Q: What chemical problem does this site pose?

A: The target, a winged helix-turn-helix domain-containing protein from Pseudomonadota, presents a largely helical surface where lysines, arginines and a glutamate lie close together. A binder must accommodate both charges at short range. All structures and binding outcomes here are predictions from modelled complexes, not measurements.

Q: The target sequence is: MSEIIGTNAGTIWRYLDKHGPTTVAKLIRETGVDEKTIQRSIGWLAQEDKVTIELVNRAETIALK

The starting antibody Fv, numbered sequentially along each chain, is: VH: QVQLQQSGAELVRAGSSVKMSCKASGYTFTNYLMNWVKQRPGQGLEWIGYINPKNGETSYNEKFKGKTTLTVDRSSSTAYMQLRSLTSEDAAVYFCARENLLLLLGVDEKTISWGQGTTLTVSS VL: DIQMTQTTSSLSASLGDRVTISCRASQDIIRFLNWYQQKPDGTVKLLIYYASSLASGVPSRFSGSGSGTDYSLTISNLEHEDIATYFCQQDTGGRWTFGGGTKLEIK

Structure prediction before any mutation:
Amino acid sequence: MSEIIGTNAGTIWRYLDKHGPTTVAKLIRETGVDEKTIQRSIGWLAQEDKVTIELVNRAETIALK
Amino acid sequence: QVQLQQSGAELVRAGSSVKMSCKASGYTFTNYLMNWVKQRPGQGLEWIGYINPKNGETSYNEKFKGKTTLTVDRSSSTAYMQLRSLTSEDAAVYFCARENLLLLLGVDEKTISWGQGTTLTVSS
Amino acid sequence: DIQMTQTTSSLSASLGDRVTISCRASQDIIRFLNWYQQKPDGTVKLLIYYASSLASGVPSRFSGSGSGTDYSLTISNLEHEDIATYFCQQDTGGRWTFGGGTKLEIK
Repeated sequence: MSEIIGTNAGTIWRYLDKHGPTTVAKLIRETGVDEKTIQRSIGWLAQEDKVTIELVNRAETIALK
Repeated sequence: QVQLQQSGAELVRAGSSVKMSCKASGYTFTNYLMNWVKQRPGQGLEWIGYINPKNGETSYNEKFKGKTTLTVDRSSSTAYMQLRSLTSEDAAVYFCARENLLLLLGVDEKTISWGQGTTLTVSS
Repeated sequence: DIQMTQTTSSLSASLGDRVTISCRASQDIIRFLNWYQQKPDGTVKLLIYYASSLASGVPSRFSGSGSGTDYSLTISNLEHEDIATYFCQQDTGGRWTFGGGTKLEIK
């Protein structure tokens, strides 16, 4: 498993813990990480049952469980 | 001290192109997003897009795709915006705005610093 | 696109007054709302982020509130330096959309 994906998954988790539900586009903006890497890191968190992924107003929105 | 020094006022013919600059100093250029915003006289603010100077990635407002190109020169810490095929609708003040990335533990304050603006006038 | 509406385009108030500027989003923006001040000389600065968090260096007489679609900026104890236009802005989807602005004059 890529160290980069794991590191960014941790960053995303901490962001969600502090700021609550957040769109994928916002996560890309706030992390400065490319979309492919962000999506893979979200996938890591989802596989570990750490987040929910829902469409809110046509925006893919990520929240901690 | 963070400074965003934008290039001077432009008077440009309709149909031609213009490239304006935003020179950054007082911070690590590649650690922050650079946004561009349009303001026509007496009107509100309209977001054009951003560029991530670290990797060159851009995100554009759909309205400005095809009209604008955002670039950076990392060696001079300068962001550029090119507008093509100018019309009277492009006459406006254009701002660059530096946006922090909330990447680090213990850093949770949002900061957005604005340049002074560049006035574009379009002649027929 | 998420539309941001500031129904009050201008306000006039006295020094020392308390004013509230409203901003409504066309859909839930989950408190991803910022407030900016644009001085008459054109300079722009961030006042409030995430609906209610005060930006660094901004006086505590500025405050923000709201959730969902309805947000407000409150300015207490108005000072002459508060003459400006105030804009709300959402940033939920990686895009910024701004309200039309509310111009504040002080008598």

Each step makes replacements in the parent sequence, the best design so far. Heavy Leu101 packs on target Glu30, and light Thr92 forms a backbone hydrogen bond with target Thr23. Does heavy L101V + light T92L compromise recognition?

A: Yes, predicted recognition is compromised. No reliable pose emerges, and neither replacement can be singled out.

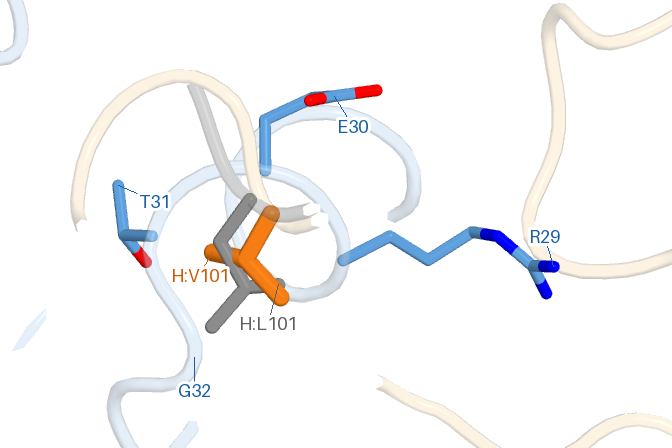
Heavy L101V near target Arg29 to Gly32, with the old side chain gray, the new one orange and target residues blue. Throughout, dashed lines are the polar contacts of just the one model drawn; the text counts only contacts that most of the models share.

Q: Light Asp91 forms a salt bridge with target Lys26 but lies near target Glu30. Would light D91G bind any differently from the parent sequence?

A: Yes, more weakly in the prediction. The pose is uncertain, but losing the bridge probably outweighs any relief from charge repulsion.

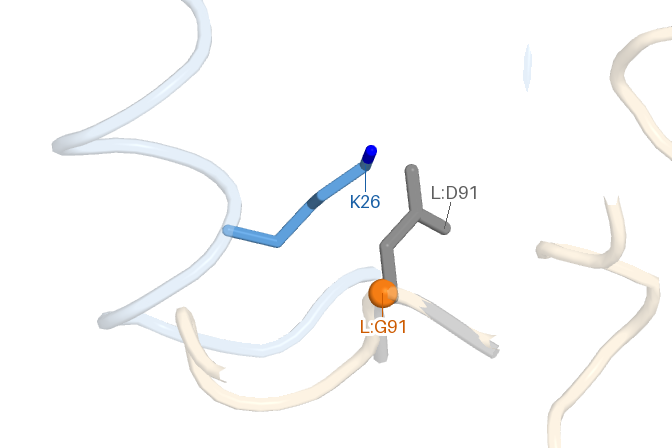
Light D91G laid onto the parent pose, beside target Lys26.

Q: Heavy Leu101 rests on target Glu30, and light Ile30 grazes target Pro21. Does heavy L101F + light I30L favour or disfavour binding?

A: It strongly favours predicted binding and becomes the parent sequence. Heavy Phe101 covers target Glu30, Thr31 and Gly32, while light Leu30 still grazes Pro21. Light Phe32 gains packing on target His19, and light Asp91 a salt bridge with target Arg29. The broad ring plausibly helps, though neither replacement is tested alone.

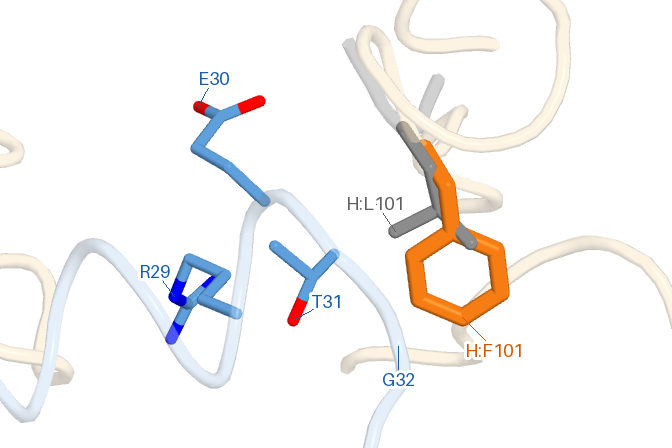
Heavy L101F beside target Arg29 to Gly32.

Q: Heavy Glu99, near target Glu30, packs against target Arg29 and forms a salt bridge with it. Does heavy E99D compromise recognition?

A: Yes, severely in the model, with no dependable pose. Aspartate keeps the charge but is one carbon shorter, so it may not reach the arginine.

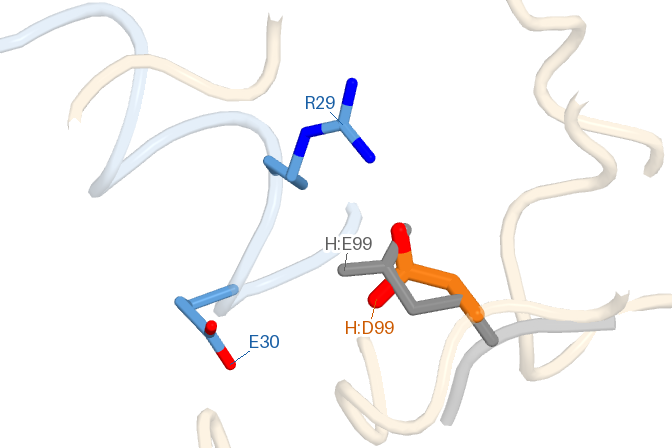
Heavy E99D laid onto the parent pose, near target Arg29 and Glu30.

Q: Heavy Glu99 pairs with target Arg29, and light Gln27 packs on target Asn57. Would heavy E99W + light Q27Y bind any differently?

A: Yes, it is expected to bind far more weakly, and its placement is unclear. Tryptophan cannot form the salt bridge, although the tyrosine may also contribute.

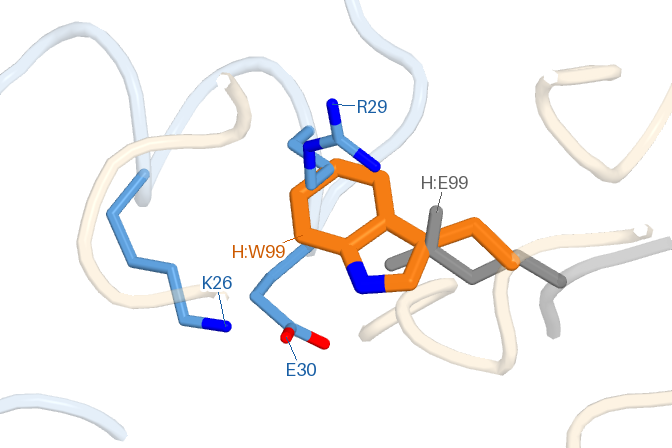
Heavy E99W laid onto the parent pose, near target Lys26, Arg29 and Glu30.

Q: Light Phe32 packs on target His19, Thr22 and Lys26, and light Tyr50 on that same histidine. How does light F32P + Y50R affect binding?

A: It strongly disfavours predicted binding, leaving no trustworthy pose. Two aromatic rings disappear and a positive charge arrives near a lysine-rich surface, either of which could hurt.

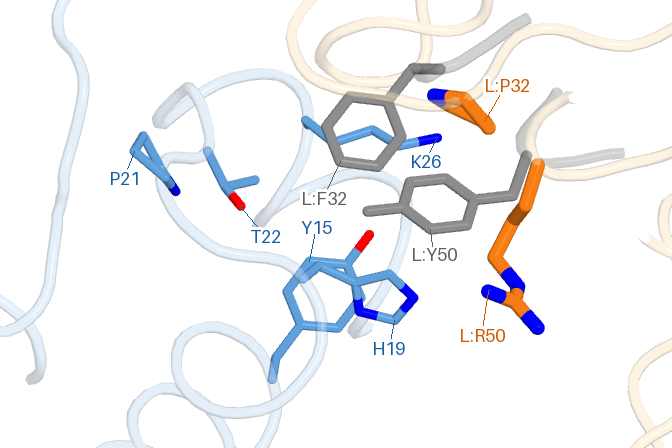
Light F32P + Y50R laid onto the parent pose, near target His19, Thr22 and Lys26.

Q: Heavy Leu102 packs on target Glu30, and their backbones share a hydrogen bond. Heavy Glu99 and light Phe32 make the contacts just described. Does heavy E99D + heavy L102V + light F32Y compromise recognition?

A: Yes, predicted recognition falls sharply and the pose is unresolved. E99D is very damaging alone, so this says little about the other two.

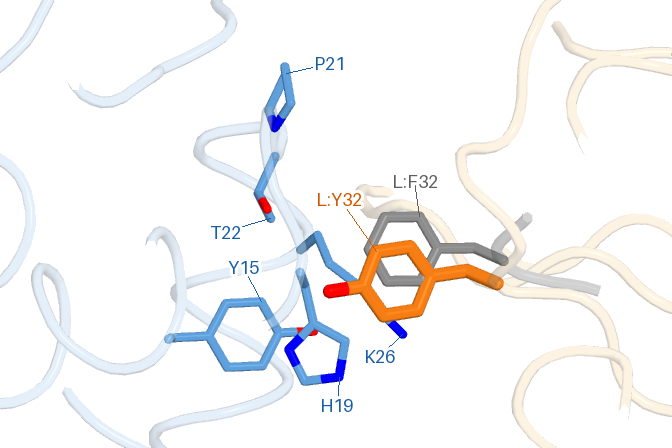
Light F32Y laid onto the parent pose, near target His19, Thr22 and Lys26.

Q: Would heavy E99L, replacing the glutamate paired with target Arg29, change binding?

A: Yes, computed binding is much weaker, with no settled pose. Leucine offers packing but no charge, which suggests that packing is insufficient here.

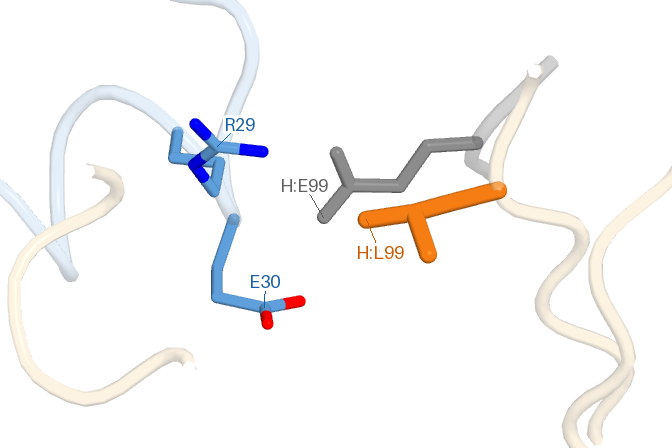
Heavy E99L laid onto the parent pose, near target Arg29 and Glu30.

Q: Heavy Leu103 packs on target Thr11, Tyr15 and Thr31. Light Leu30 and Arg95 brush target Pro21 and Arg29, respectively. Does heavy L103R + light L30I + light R95K favour binding?

A: It heavily disfavours binding in the model. Heavy Arg103 keeps only Thr11, light Ile30 still brushes Pro21, and light Lys95 has no stable contact. Light Phe32 also loses target His19. Arginine may suit this uncharged patch poorly, but its effect is not isolated.

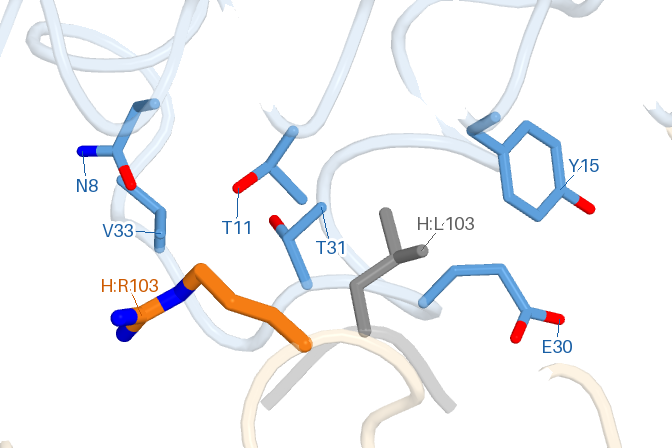
Heavy L103R near target Thr11, Tyr15 and Thr31.

Q: Heavy Asn35 hydrogen-bonds to target Arg29, and light Thr92 has its backbone bond with target Thr23. Does heavy N35Y + light T92L compromise recognition?

A: Yes, greatly, according to the prediction, and no firm pose appears. Tyrosine might crowd the arginine, but T92L now features in two setbacks and is also suspect.

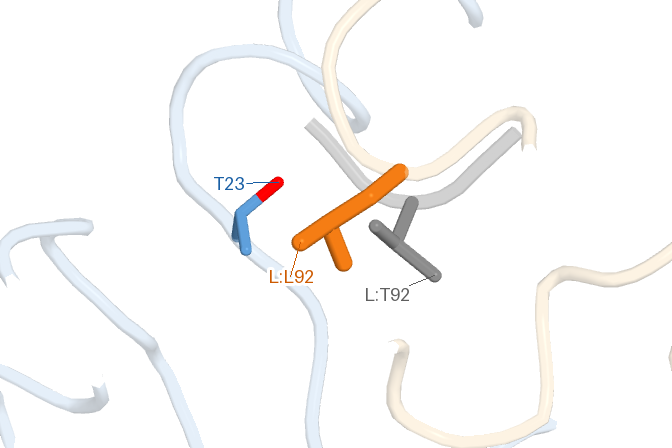
Light T92L beside target Thr23.

Q: Would heavy E99Q, at the salt bridge to target Arg29, bind any differently?

A: Yes, far more weakly by prediction, with the pose in doubt. Glutamine keeps the length without the charge. Alongside the aspartate result, this implies that both matter.

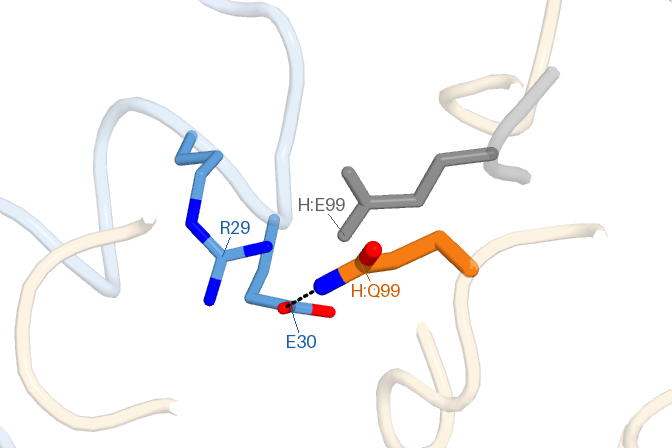
Heavy E99Q near target Arg29 and Glu30.

Q: Heavy Leu104 only skims target Glu30 and Thr31. Does heavy L104G favour or disfavour binding?

A: It is predicted to do neither, so the parent sequence stays. Glycine skims the same residues, suggesting that the leucine side chain adds little.

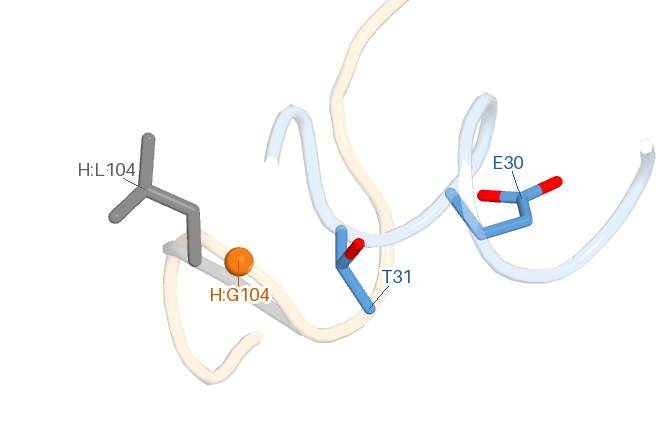
Heavy L104G beside target Glu30 and Thr31.

Q: Heavy Thr111 has no lasting target contact. Light Gly94 forms a backbone hydrogen bond with target Arg29, which light Arg95 brushes. Does heavy T111E + light G94D + light R95T compromise recognition?

A: No, predicted recognition improves, and all three carry forward. Their contacts are unchanged, and light Asp91 loses its bridge to Arg29, so contacts do not explain the gain. A more negative binder may better complement this mostly positive site.

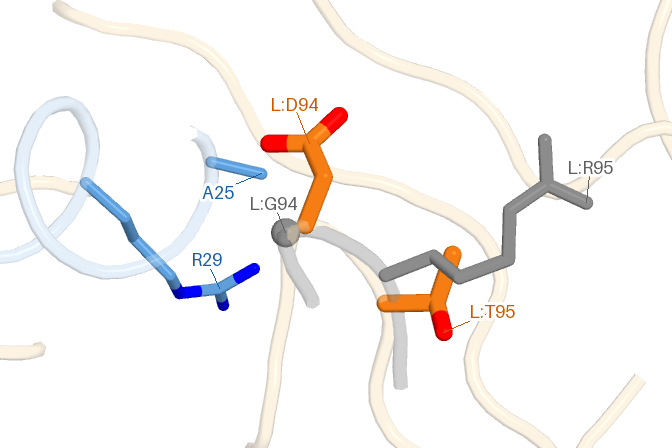
Light G94D + R95T near target Ala25 and Arg29.

Q: Heavy Leu102 packs on target Tyr15 and Glu30, and heavy Asp108 now makes only marginal contact with target Lys18. Would heavy L102V + D108E bind any differently?

A: Yes, more strongly in the model, making this the parent sequence. Heavy Val102 retains the packing and the backbone bond to Glu30. Heavy Glu108 gains a salt bridge and a backbone hydrogen bond with Lys18. Its longer reach may be responsible, though valine could contribute.

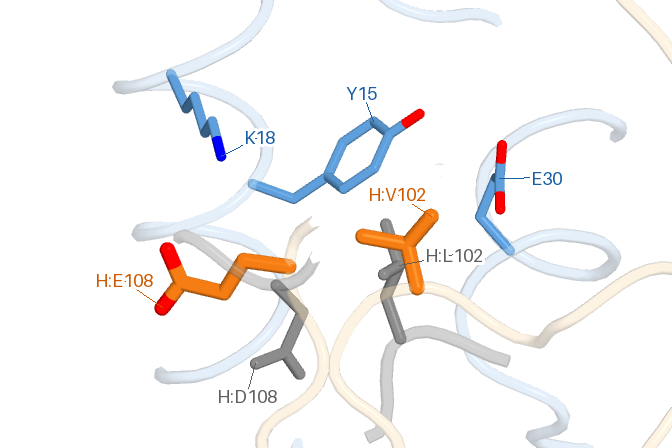
Heavy L102V + D108E near target Tyr15, Lys18 and Glu30.

Q: Light Trp96 packs on target Arg29. Does light W96S favour or disfavour binding?

A: It favours predicted binding and is kept. Light Ser96 hydrogen-bonds to Arg29, light Gly93 and Thr95 gain backbone bonds to it, and light Asp94 packs on target Ala25. Heavy Asn35 and light Asp94 lose their bonds to the arginine. Removing the bulky ring probably lets the loop settle around it.

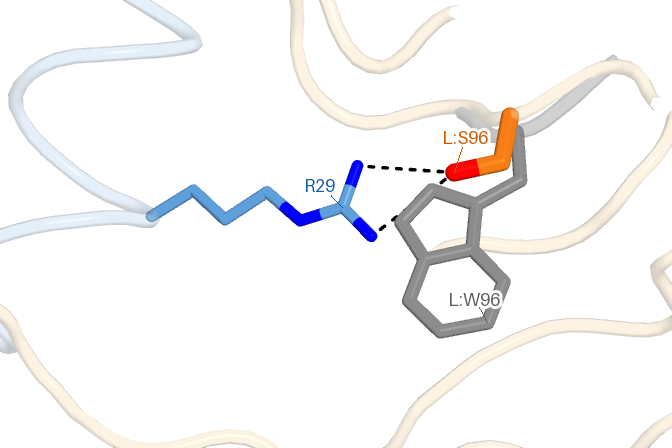
Light W96S beside target Arg29.

Q: Which design is best overall?

A: The one combining heavy L101F + L102V + D108E + T111E with light I30L + G94D + R95T + W96S. It has a confidently modelled interface and far better predicted binding than the start.

Its sequence is: VH: QVQLQQSGAELVRAGSSVKMSCKASGYTFTNYLMNWVKQRPGQGLEWIGYINPKNGETSYNEKFKGKTTLTVDRSSSTAYMQLRSLTSEDAAVYFCARENFVLLLGVEEKEISWGQGTTLTVSS VL: DIQMTQTTSSLSASLGDRVTISCRASQDILRFLNWYQQKPDGTVKLLIYYASSLASGVPSRFSGSGSGTDYSLTISNLEHEDIATYFCQQDTGDTSTFGGGTKLEIK

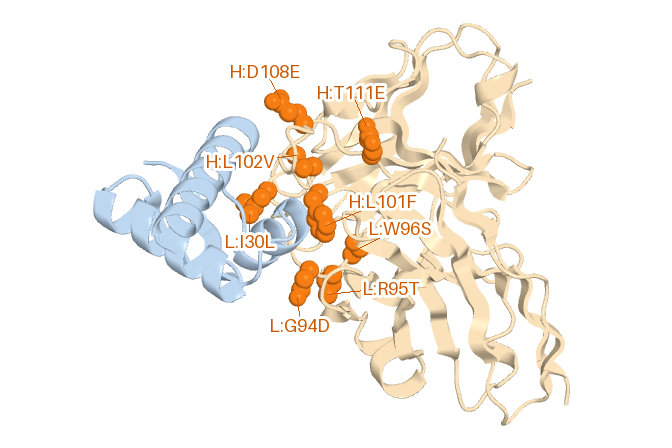
The final complex, with the target pale blue, the binder pale orange and side chains that differ from the start as orange spheres.

Q: What does this target want from a binder?

A: The predictions favour surrounding target Arg29 with glutamate at heavy 99, a small polar side chain at light 96 and backbone hydrogen bonds from that light-chain loop. They also favour acids facing the target's lysines: light Asp91 at Lys26 and, less certainly, heavy Glu108 at Lys18. Heavy Lys110 supplies the opposite charge for target Glu30.

Around these pairs, the better models place aromatic rings at heavy 101, light 32 and light 50, and aliphatic side chains at heavy 102 and 103, although none is tested alone. Heavy 104 tolerates losing its side chain.

Avoid shortening or neutralising heavy Glu99, or removing light Asp91's side chain. Treat arginine at heavy 103 or light 50, proline at light 32, tyrosine at heavy 35 and leucine at light 92 with caution, since each appears only in combinations predicted to bind worse.